Side-chain edits in an antibody against a Hymenobacter Barstar family protein

The antibody Fv covers a surface of helices and adjoining loops on a Barstar family protein from Hymenobacter, where acidic, aromatic and polar side chains lie close together. All structures and binding effects here are computed and have not been tested by experiment.

Target sequence: MVVVIDARQITDHVSFHTVFAQAFGFPEFYGKNMEAWIDCMSYLDQSTARMTTVHCEAGSAVTLRLDYAADFLERLPMIFQDLIECSAFVNWRRAVNNMPGILILAYHN

Starting Fv: VH: EVQLQESGPGLVKPSQSLSLTCTVTGYSITSDGYWNWLRQLPGNKLEWMGYIDDDGDTKYNPSLKRRISITRDTSKNQFFLQLNSVTTEDTATYYCARITLPYYYKKAYWGQGTSVTVSS VL: DIQMTQTTSSLSASLGDRVTISCRASQDIFKYLNWYQQKPDGTVKLLIYYASKLQSGVPSRFSGSGSGTDYSLTISNLDQDDIATYFCQQTLRWPWTFGGGTKLEIK

Modelled complex:
Amino acid sequence: MVVVIDARQITDHVSFHTVFAQAFGFPEFYGKNMEAWIDCMSYLDQSTARMTTVHCEAGSAVTLRLDYAADFLERLPMIFQDLIECSAFVNWRRAVNNMPGILILAYHN
Amino acid sequence: EVQLQESGPGLVKPSQSLSLTCTVTGYSITSDGYWNWLRQLPGNKLEWMGYIDDDGDTKYNPSLKRRISITRDTSKNQFFLQLNSVTTEDTATYYCARITLPYYYKKAYWGQGTSVTVSS
Amino acid sequence: DIQMTQTTSSLSASLGDRVTISCRASQDIFKYLNWYQQKPDGTVKLLIYYASKLQSGVPSRFSGSGSGTDYSLTISNLDQDDIATYFCQQTLRWPWTFGGGTKLEIK
Repeated sequence: MVVVIDARQITDHVSFHTVFAQAFGFPEFYGKNMEAWIDCMSYLDQSTARMTTVHCEAGSAVTLRLDYAADFLERLPMIFQDLIECSAFVNWRRAVNNMPGILILAYHN
Repeated sequence: EVQLQESGPGLVKPSQSLSLTCTVTGYSITSDGYWNWLRQLPGNKLEWMGYIDDDGDTKYNPSLKRRISITRDTSKNQFFLQLNSVTTEDTATYYCARITLPYYYKKAYWGQGTSVTVSS
Repeated sequence: DIQMTQTTSSLSASLGDRVTISCRASQDIFKYLNWYQQKPDGTVKLLIYYASKLQSGVPSRFSGSGSGTDYSLTISNLDQDDIATYFCQQTLRWPWTFGGGTKLEIK
């Protein structure tokens, strides 16, 4: 499963969370912080958690394709770093509990 | 307002099976969520025993894996604990609970608890 | 399994006091820690989740703090309703595990 993020729509922390909330269907109470983002992205294969409206099958992963990734990195290096680190943390928290990783980052310019 | 109520025998003989029912009102066990059994052993020792989710899939504490079974009856909105081959060490207060799985958005609703003594 | 330790099993305090209950994890749990209140009648209520987030309907005189392995629950302006046993719980790793509890009494 591939979800495409047009990184040109990300201009600050608020737009980062808005773009992801729209792309994955985060709940209305979404707190717009990376701790909440980690929770939402950890359950993409578990619709019962009610953290997203976009789901993959159990045992599958979601490829997050970042379009205009070089532009994103140049403009917003700290937000780009947060995305990388928190994506890795999502996969690590799942691995600690013997679950397969769920996020694959792919960059496209 | 989900409400949970435990019921079952308060006394069980060693080597037999312990069977408890959790009756859920105010929320359907098939809508979503994680339906847990926990127990409090003597000395305030709380132990998570396992859950059944809204799809009927289960997860068990490895310490109980060979003895525990959690099942449900969706037509009665109930879920059940069976603990086989009990000993006096299984004497505890047993709780059923709806506990959400996400960590940052945690919610938990516990039943009142029911006391079970394992004794000959 | 992650061991959770509450070294103080019982605590006595006066109405209006400020008390702090400690909890230690055997490894870093990244703030994936909850606090529960168990009343004398056995009823259990979630107070704090993610180390410091207050559950809806819980009075603001309850607060949580900590990171890494060391966490605490603080109750300010102690009230008669606060007579209970308080448990910490880690949620990082299965199985979920609890501290041994701290019984709070009003003298």

The prefixes H: and L: mark the antibody's heavy and light chains, each numbered sequentially; unprefixed residues belong to the target. Each candidate is built from, and compared with, the template, the best design so far.

With proline in place of H:Tyr103 and glutamine in place of H:Tyr105, both in CDR-H3, the candidate is expected to be a much weaker binder. In the template, H:Tyr103 rests on Arg93, H:Tyr105 lies against Phe29, Ala36 and Met51, and both backbones hydrogen-bond to Asp39. Two rings and a backbone NH disappear together, and no reliable pose emerges.

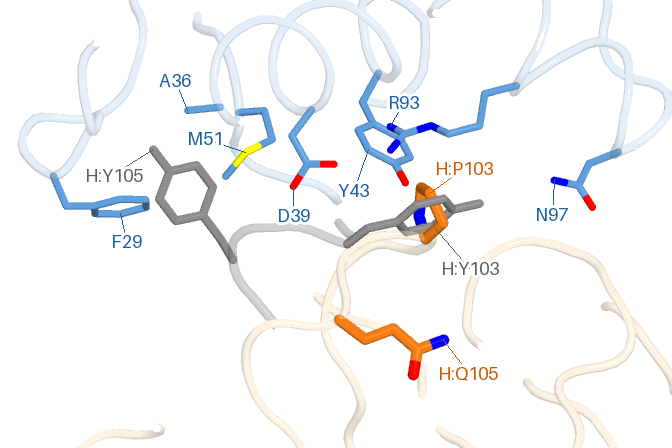
Proline at H:103 and glutamine at H:105, overlaid on the template's pose near Asp39, Met51 and Arg93, with old side chains gray, new ones orange and target residues blue. Throughout, dashed lines are the polar contacts of just the one model drawn; the text follows the consensus of the predictions, so the two can differ.

Tyrosine in place of H:Lys106 (CDR-H3) and phenylalanine in place of L:Trp94 (CDR-L3) give what is expected to be a stronger binder, which becomes the template. Neither residue at H:106 steadily touches the target, and L:94 keeps its packing and backbone hydrogen bond with Asn97. CDR-H3 shifts: H:Tyr103 trades its bond to Asp39 for one to Asn97, and H:Leu101 loses a bond to Tyr43 while taking over Met51 from H:Pro102. The benefit may be indirect and cannot be assigned to either edit.

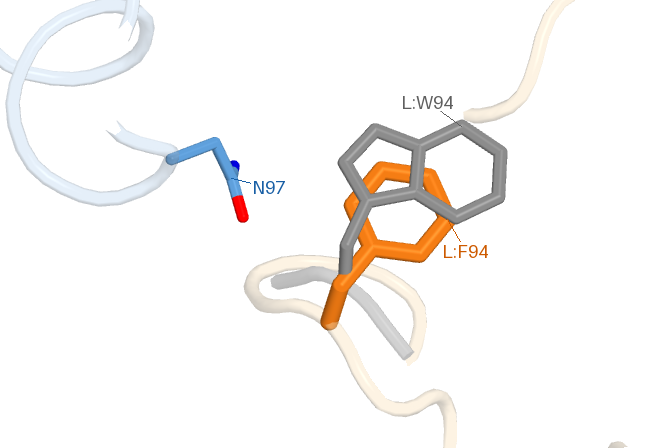
Phenylalanine at L:94 beside Asn97.

Leucine in place of H:Tyr105 is expected to make a far weaker binder. The backbone bond to Asp39 survives, but packing against Phe29, Ala36, Asp39 and Met51 goes, as does a hydrogen bond to the Gly31 backbone. Leucine is hydrophobic too, so the site probably calls for tyrosine's reach and hydroxyl.

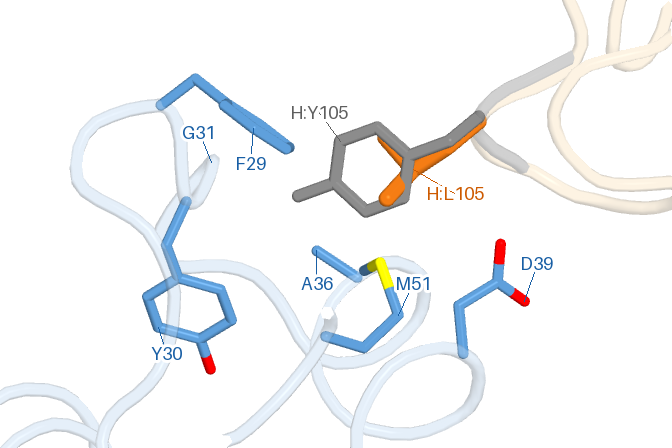
Leucine at H:105 among Phe29, Gly31, Ala36, Asp39 and Met51.

In CDR-H2, serine in place of H:Asp54 and tryptophan in place of H:Asp55 yield a candidate expected to be a much weaker binder. Both aspartates touch and hydrogen-bond to Thr48, whose hydroxyl is a natural partner for a carboxylate. The candidate has no dependable pose, and lost acidity cannot be separated from added bulk.

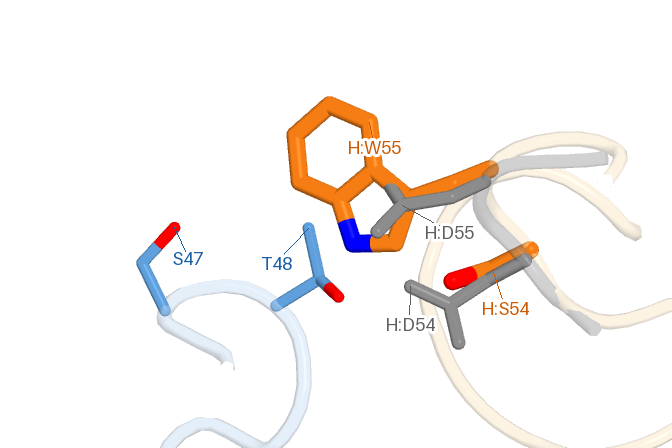
Serine at H:54 and tryptophan at H:55, overlaid on the template's pose near Ser47 and Thr48.

Leucine in place of L:Tyr50, in CDR-L2, is expected to produce a far weaker binder. The tyrosine lies against Glu35, whereas the leucine version finds no settled placement. A flat ring with a polar tip may suit this charged neighbor better than a branched hydrocarbon.

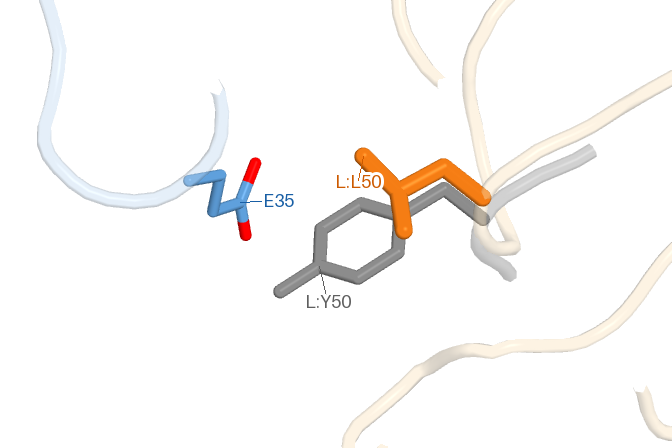
Leucine at L:50 beside Glu35.

With threonine in place of H:Tyr103, a much weaker binder is expected. Threonine touches and hydrogen-bonds to Asp39 but reaches neither Arg93 nor Asn97, and H:Tyr105 loses hold of Ala36 and Asp39. Even a new salt bridge between H:Asp54 and Arg50 apparently cannot compensate.

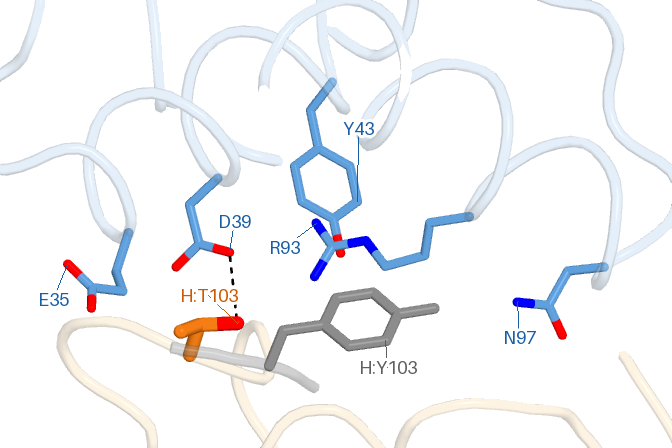
Threonine at H:103 with Asp39, Arg93 and Asn97.

The candidate with glutamine in place of H:Asp32 and phenylalanine in place of H:Tyr34, both in CDR-H1, is expected to be a stronger binder and is carried forward. Aspartate only grazes Thr48 and Arg50, while the longer, neutral glutamine settles against Ala49. Phenylalanine gives up tyrosine's faint contact with Tyr43 and Gln46. Elsewhere, L:Arg93 gains a hydrogen bond to the Val96 backbone, and H:Ser31 loses one to Arg50.

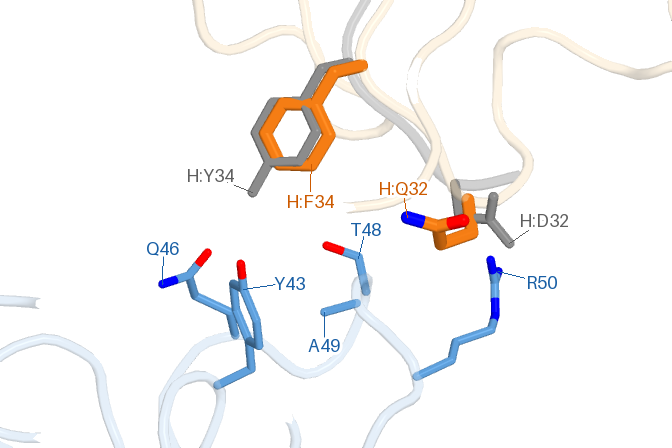
Glutamine at H:32 and phenylalanine at H:34 near Tyr43, Gln46, Ala49 and Arg50.

Asparagine in place of H:Asp54, together with arginine in place of L:Tyr32 in CDR-L1, is expected to give a far weaker binder. In the template, the aspartate hydrogen-bonds to Thr48, and the tyrosine packs against Phe89 and Arg93 and hydrogen-bonds to the latter. The candidate cannot be placed reliably. An arginine facing Arg93 could be repelled, though either edit may be responsible.

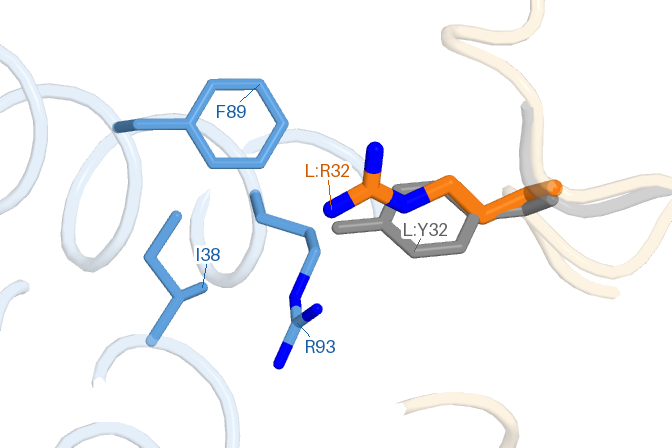
Arginine at L:32, overlaid on the template's pose near Ile38, Phe89 and Arg93.

Histidine in place of H:Tyr103 and isoleucine in place of L:Tyr32 are expected to make a much weaker binder. Both tyrosines rest on Arg93, where aromatic faces can complement the positive charge. Replacing them together may leave that arginine poorly covered, and the pose becomes uncertain.

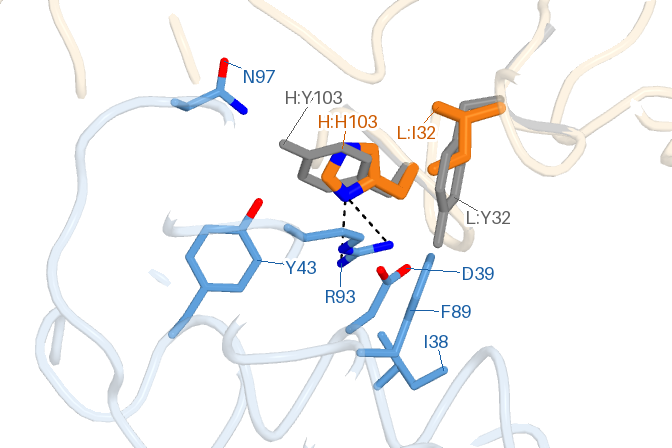
Histidine at H:103 and isoleucine at L:32 around Phe89, Arg93 and Asn97.

Aspartate in place of H:Gln32, a return to the starting residue, is expected to give a far weaker binder. Packing on Ala49 gives way to glancing contact with Thr48 and Arg50, although H:Ser31 regains its backbone bond to Arg50. This isolates glutamine as valuable, probably because it reaches Ala49.

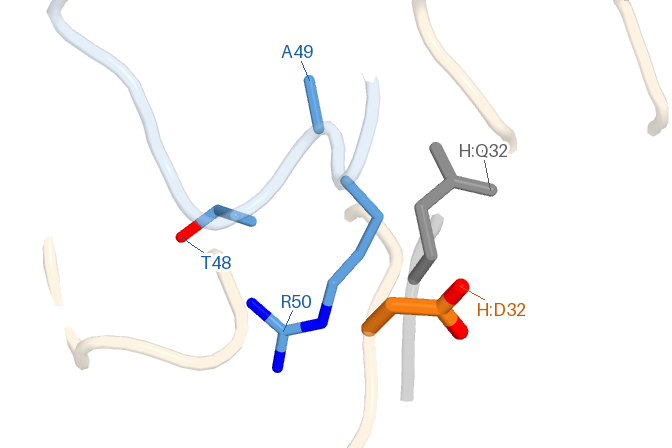
Aspartate at H:32 near Thr48, Ala49 and Arg50.

With tyrosine in place of H:Leu101, in CDR-H3, the expectation is a much weaker binder. Leucine fits against Tyr43 and Met51, a hydrophobic patch that may lack room for a long, rigid ring. The candidate has no trustworthy pose to confirm this.

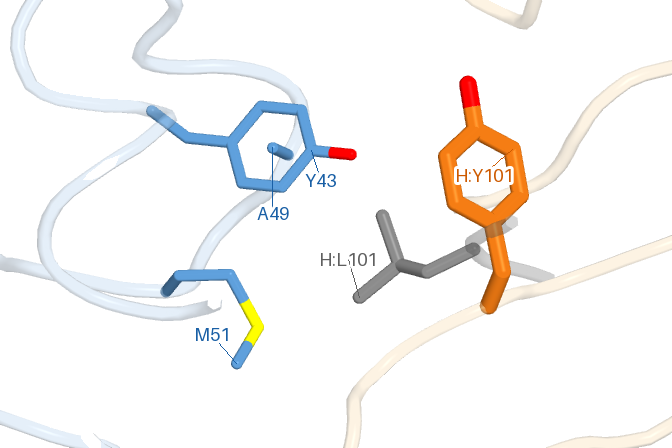
Tyrosine at H:101, overlaid on the template's pose near Tyr43, Ala49 and Met51.

Tyrosine in place of H:Phe34 is expected to make neither a stronger nor a weaker binder, and phenylalanine stays. The restored tyrosine merely brushes Tyr43 and Gln46, and phenylalanine has no steady contact. The earlier CDR-H1 gain therefore appears to come from H:Gln32.

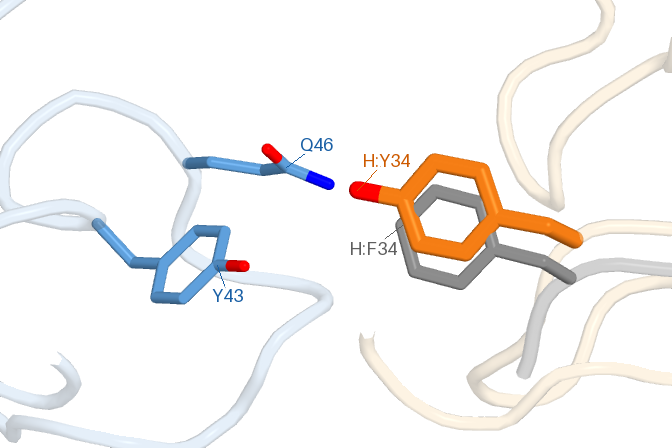
Tyrosine at H:34 near Tyr43 and Gln46.

Glutamate in place of H:Tyr103 leads to a candidate expected to be a far weaker binder. The ring that meets Arg93 and Asn97 is gone, and no convincing pose is found. Glutamate could in principle pair with Arg93, but it may also bring negative charge too near Asp39.

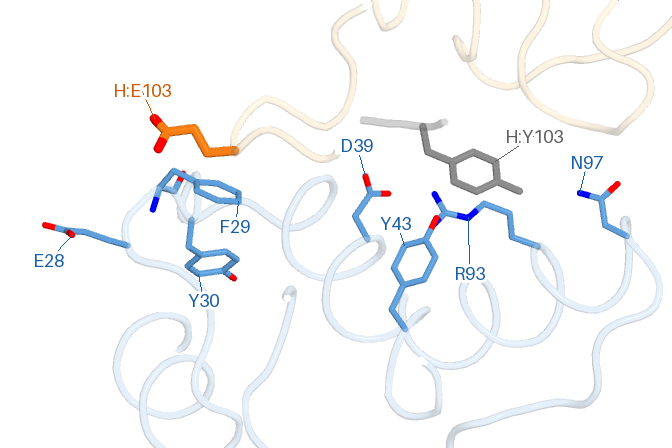
Glutamate at H:103, overlaid on the template's pose near Asp39, Arg93 and Asn97.

Combining leucine in place of H:Tyr103 with tyrosine in place of L:Phe94 is expected to yield a much weaker binder. Leucine still touches Arg93 but loses the hydrogen bond to Asn97, while L:94 keeps its Asn97 contacts. Added packing of H:Tyr104 on Asp39 and L:Leu92 on Arg93 does not offset the change. The other H:103 results make leucine the likelier cause, though it is not tested alone.

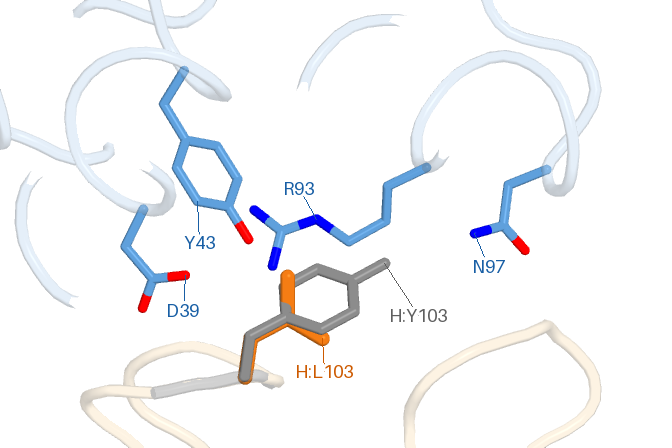
Leucine at H:103 with Asp39, Tyr43, Arg93 and Asn97.

A candidate carrying serine in place of H:Tyr105 and tryptophan in place of L:Phe30 (CDR-L1) is expected to be a far weaker binder. Serine keeps a hydroxyl but is presumably too short to span the site from Asp39 to Gly31. L:Phe30 lies against Phe89 and Trp92; with no reliable pose, whether tryptophan fits there remains open.

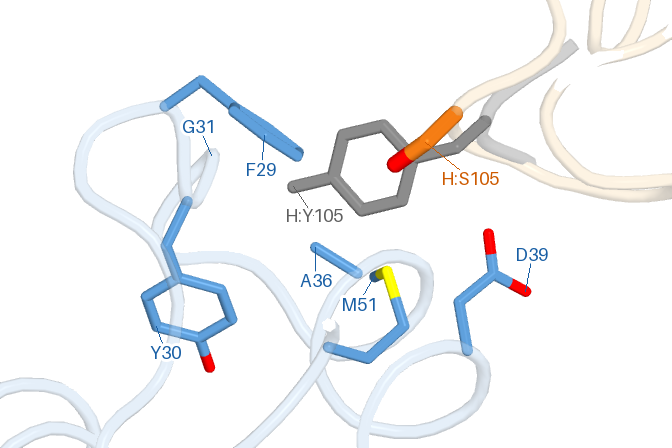
Serine at H:105 near Phe29, Gly31, Asp39 and Met51.

Threonine in place of H:Leu101 and alanine in place of L:Tyr32 are expected to leave a much weaker binder. Both shrink side chains that cover the target, one at Tyr43 and Met51, the other at Phe89 and Arg93. The placement becomes uncertain, and the two effects cannot be told apart.

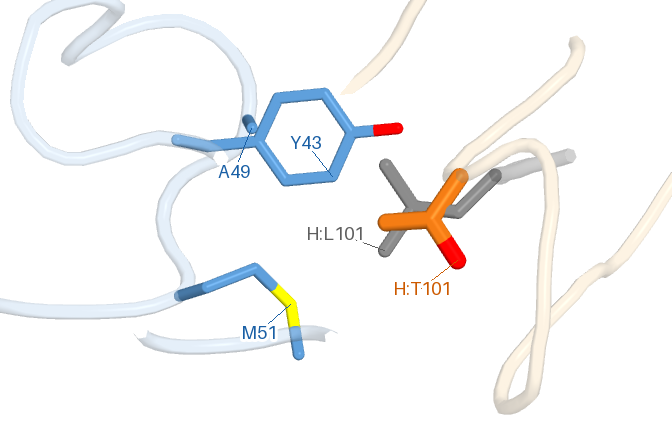
Threonine at H:101 near Tyr43, Ala49 and Met51.

Glutamate in place of H:Asp55 is expected to make a stronger binder and is kept. Both acids touch and hydrogen-bond to Thr48, so the contacts do not explain the gain. The extra methylene may let the carboxylate approach with less strain.

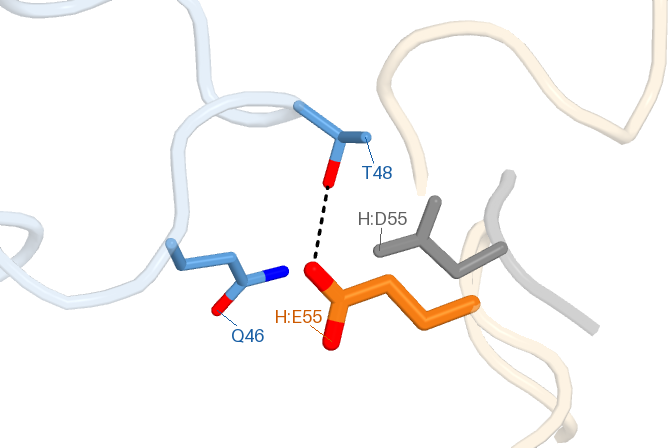
Glutamate at H:55 near Gln46 and Thr48.

The best design carries H:Gln32, H:Phe34, H:Glu55, H:Tyr106 and L:Phe94, and is expected to be a much stronger binder than the starting Fv. In its confidently modeled interface, H:Gln32 also hydrogen-bonds to the Ala49 backbone.

Final Fv: VH: EVQLQESGPGLVKPSQSLSLTCTVTGYSITSQGFWNWLRQLPGNKLEWMGYIDDEGDTKYNPSLKRRISITRDTSKNQFFLQLNSVTTEDTATYYCARITLPYYYYKAYWGQGTSVTVSS VL: DIQMTQTTSSLSASLGDRVTISCRASQDIFKYLNWYQQKPDGTVKLLIYYASKLQSGVPSRFSGSGSGTDYSLTISNLDQDDIATYFCQQTLRFPWTFGGGTKLEIK

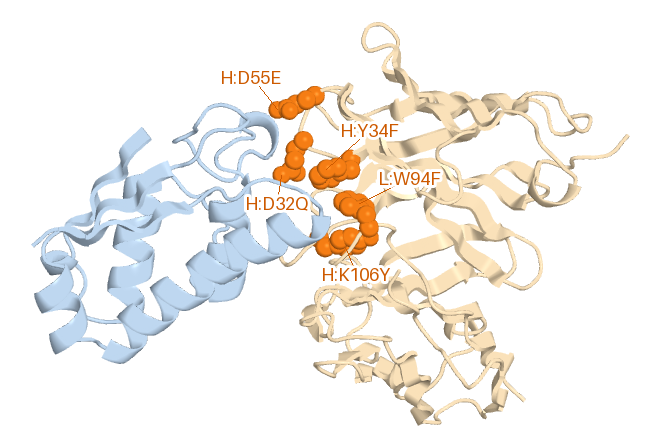
The final complex, with the target pale blue, the antibody pale orange and side chains that differ from the start as orange spheres.

The predictions favor an aromatic core on this target: tyrosine at H:105 reaching across Phe29, Ala36 and Met51 to Gly31, tyrosine at H:103 meeting Arg93 and Asn97, tyrosine at L:50 against Glu35, and leucine at H:101 on Tyr43 and Met51. H:Tyr104 and L:Leu92 also contribute contacts but are never varied, and L:Tyr32 and L:Phe30, which cover Phe89, Arg93 and Trp92, are changed only in paired edits. Along the Thr48–Ala49 edge, the models prefer glutamine at H:32 and glutamate at H:55 over aspartate, with H:Asp54 retained, while H:34 accepts phenylalanine or tyrosine. They disfavor smaller, aliphatic or acidic replacements for the central tyrosines, and a bulky ring at H:101.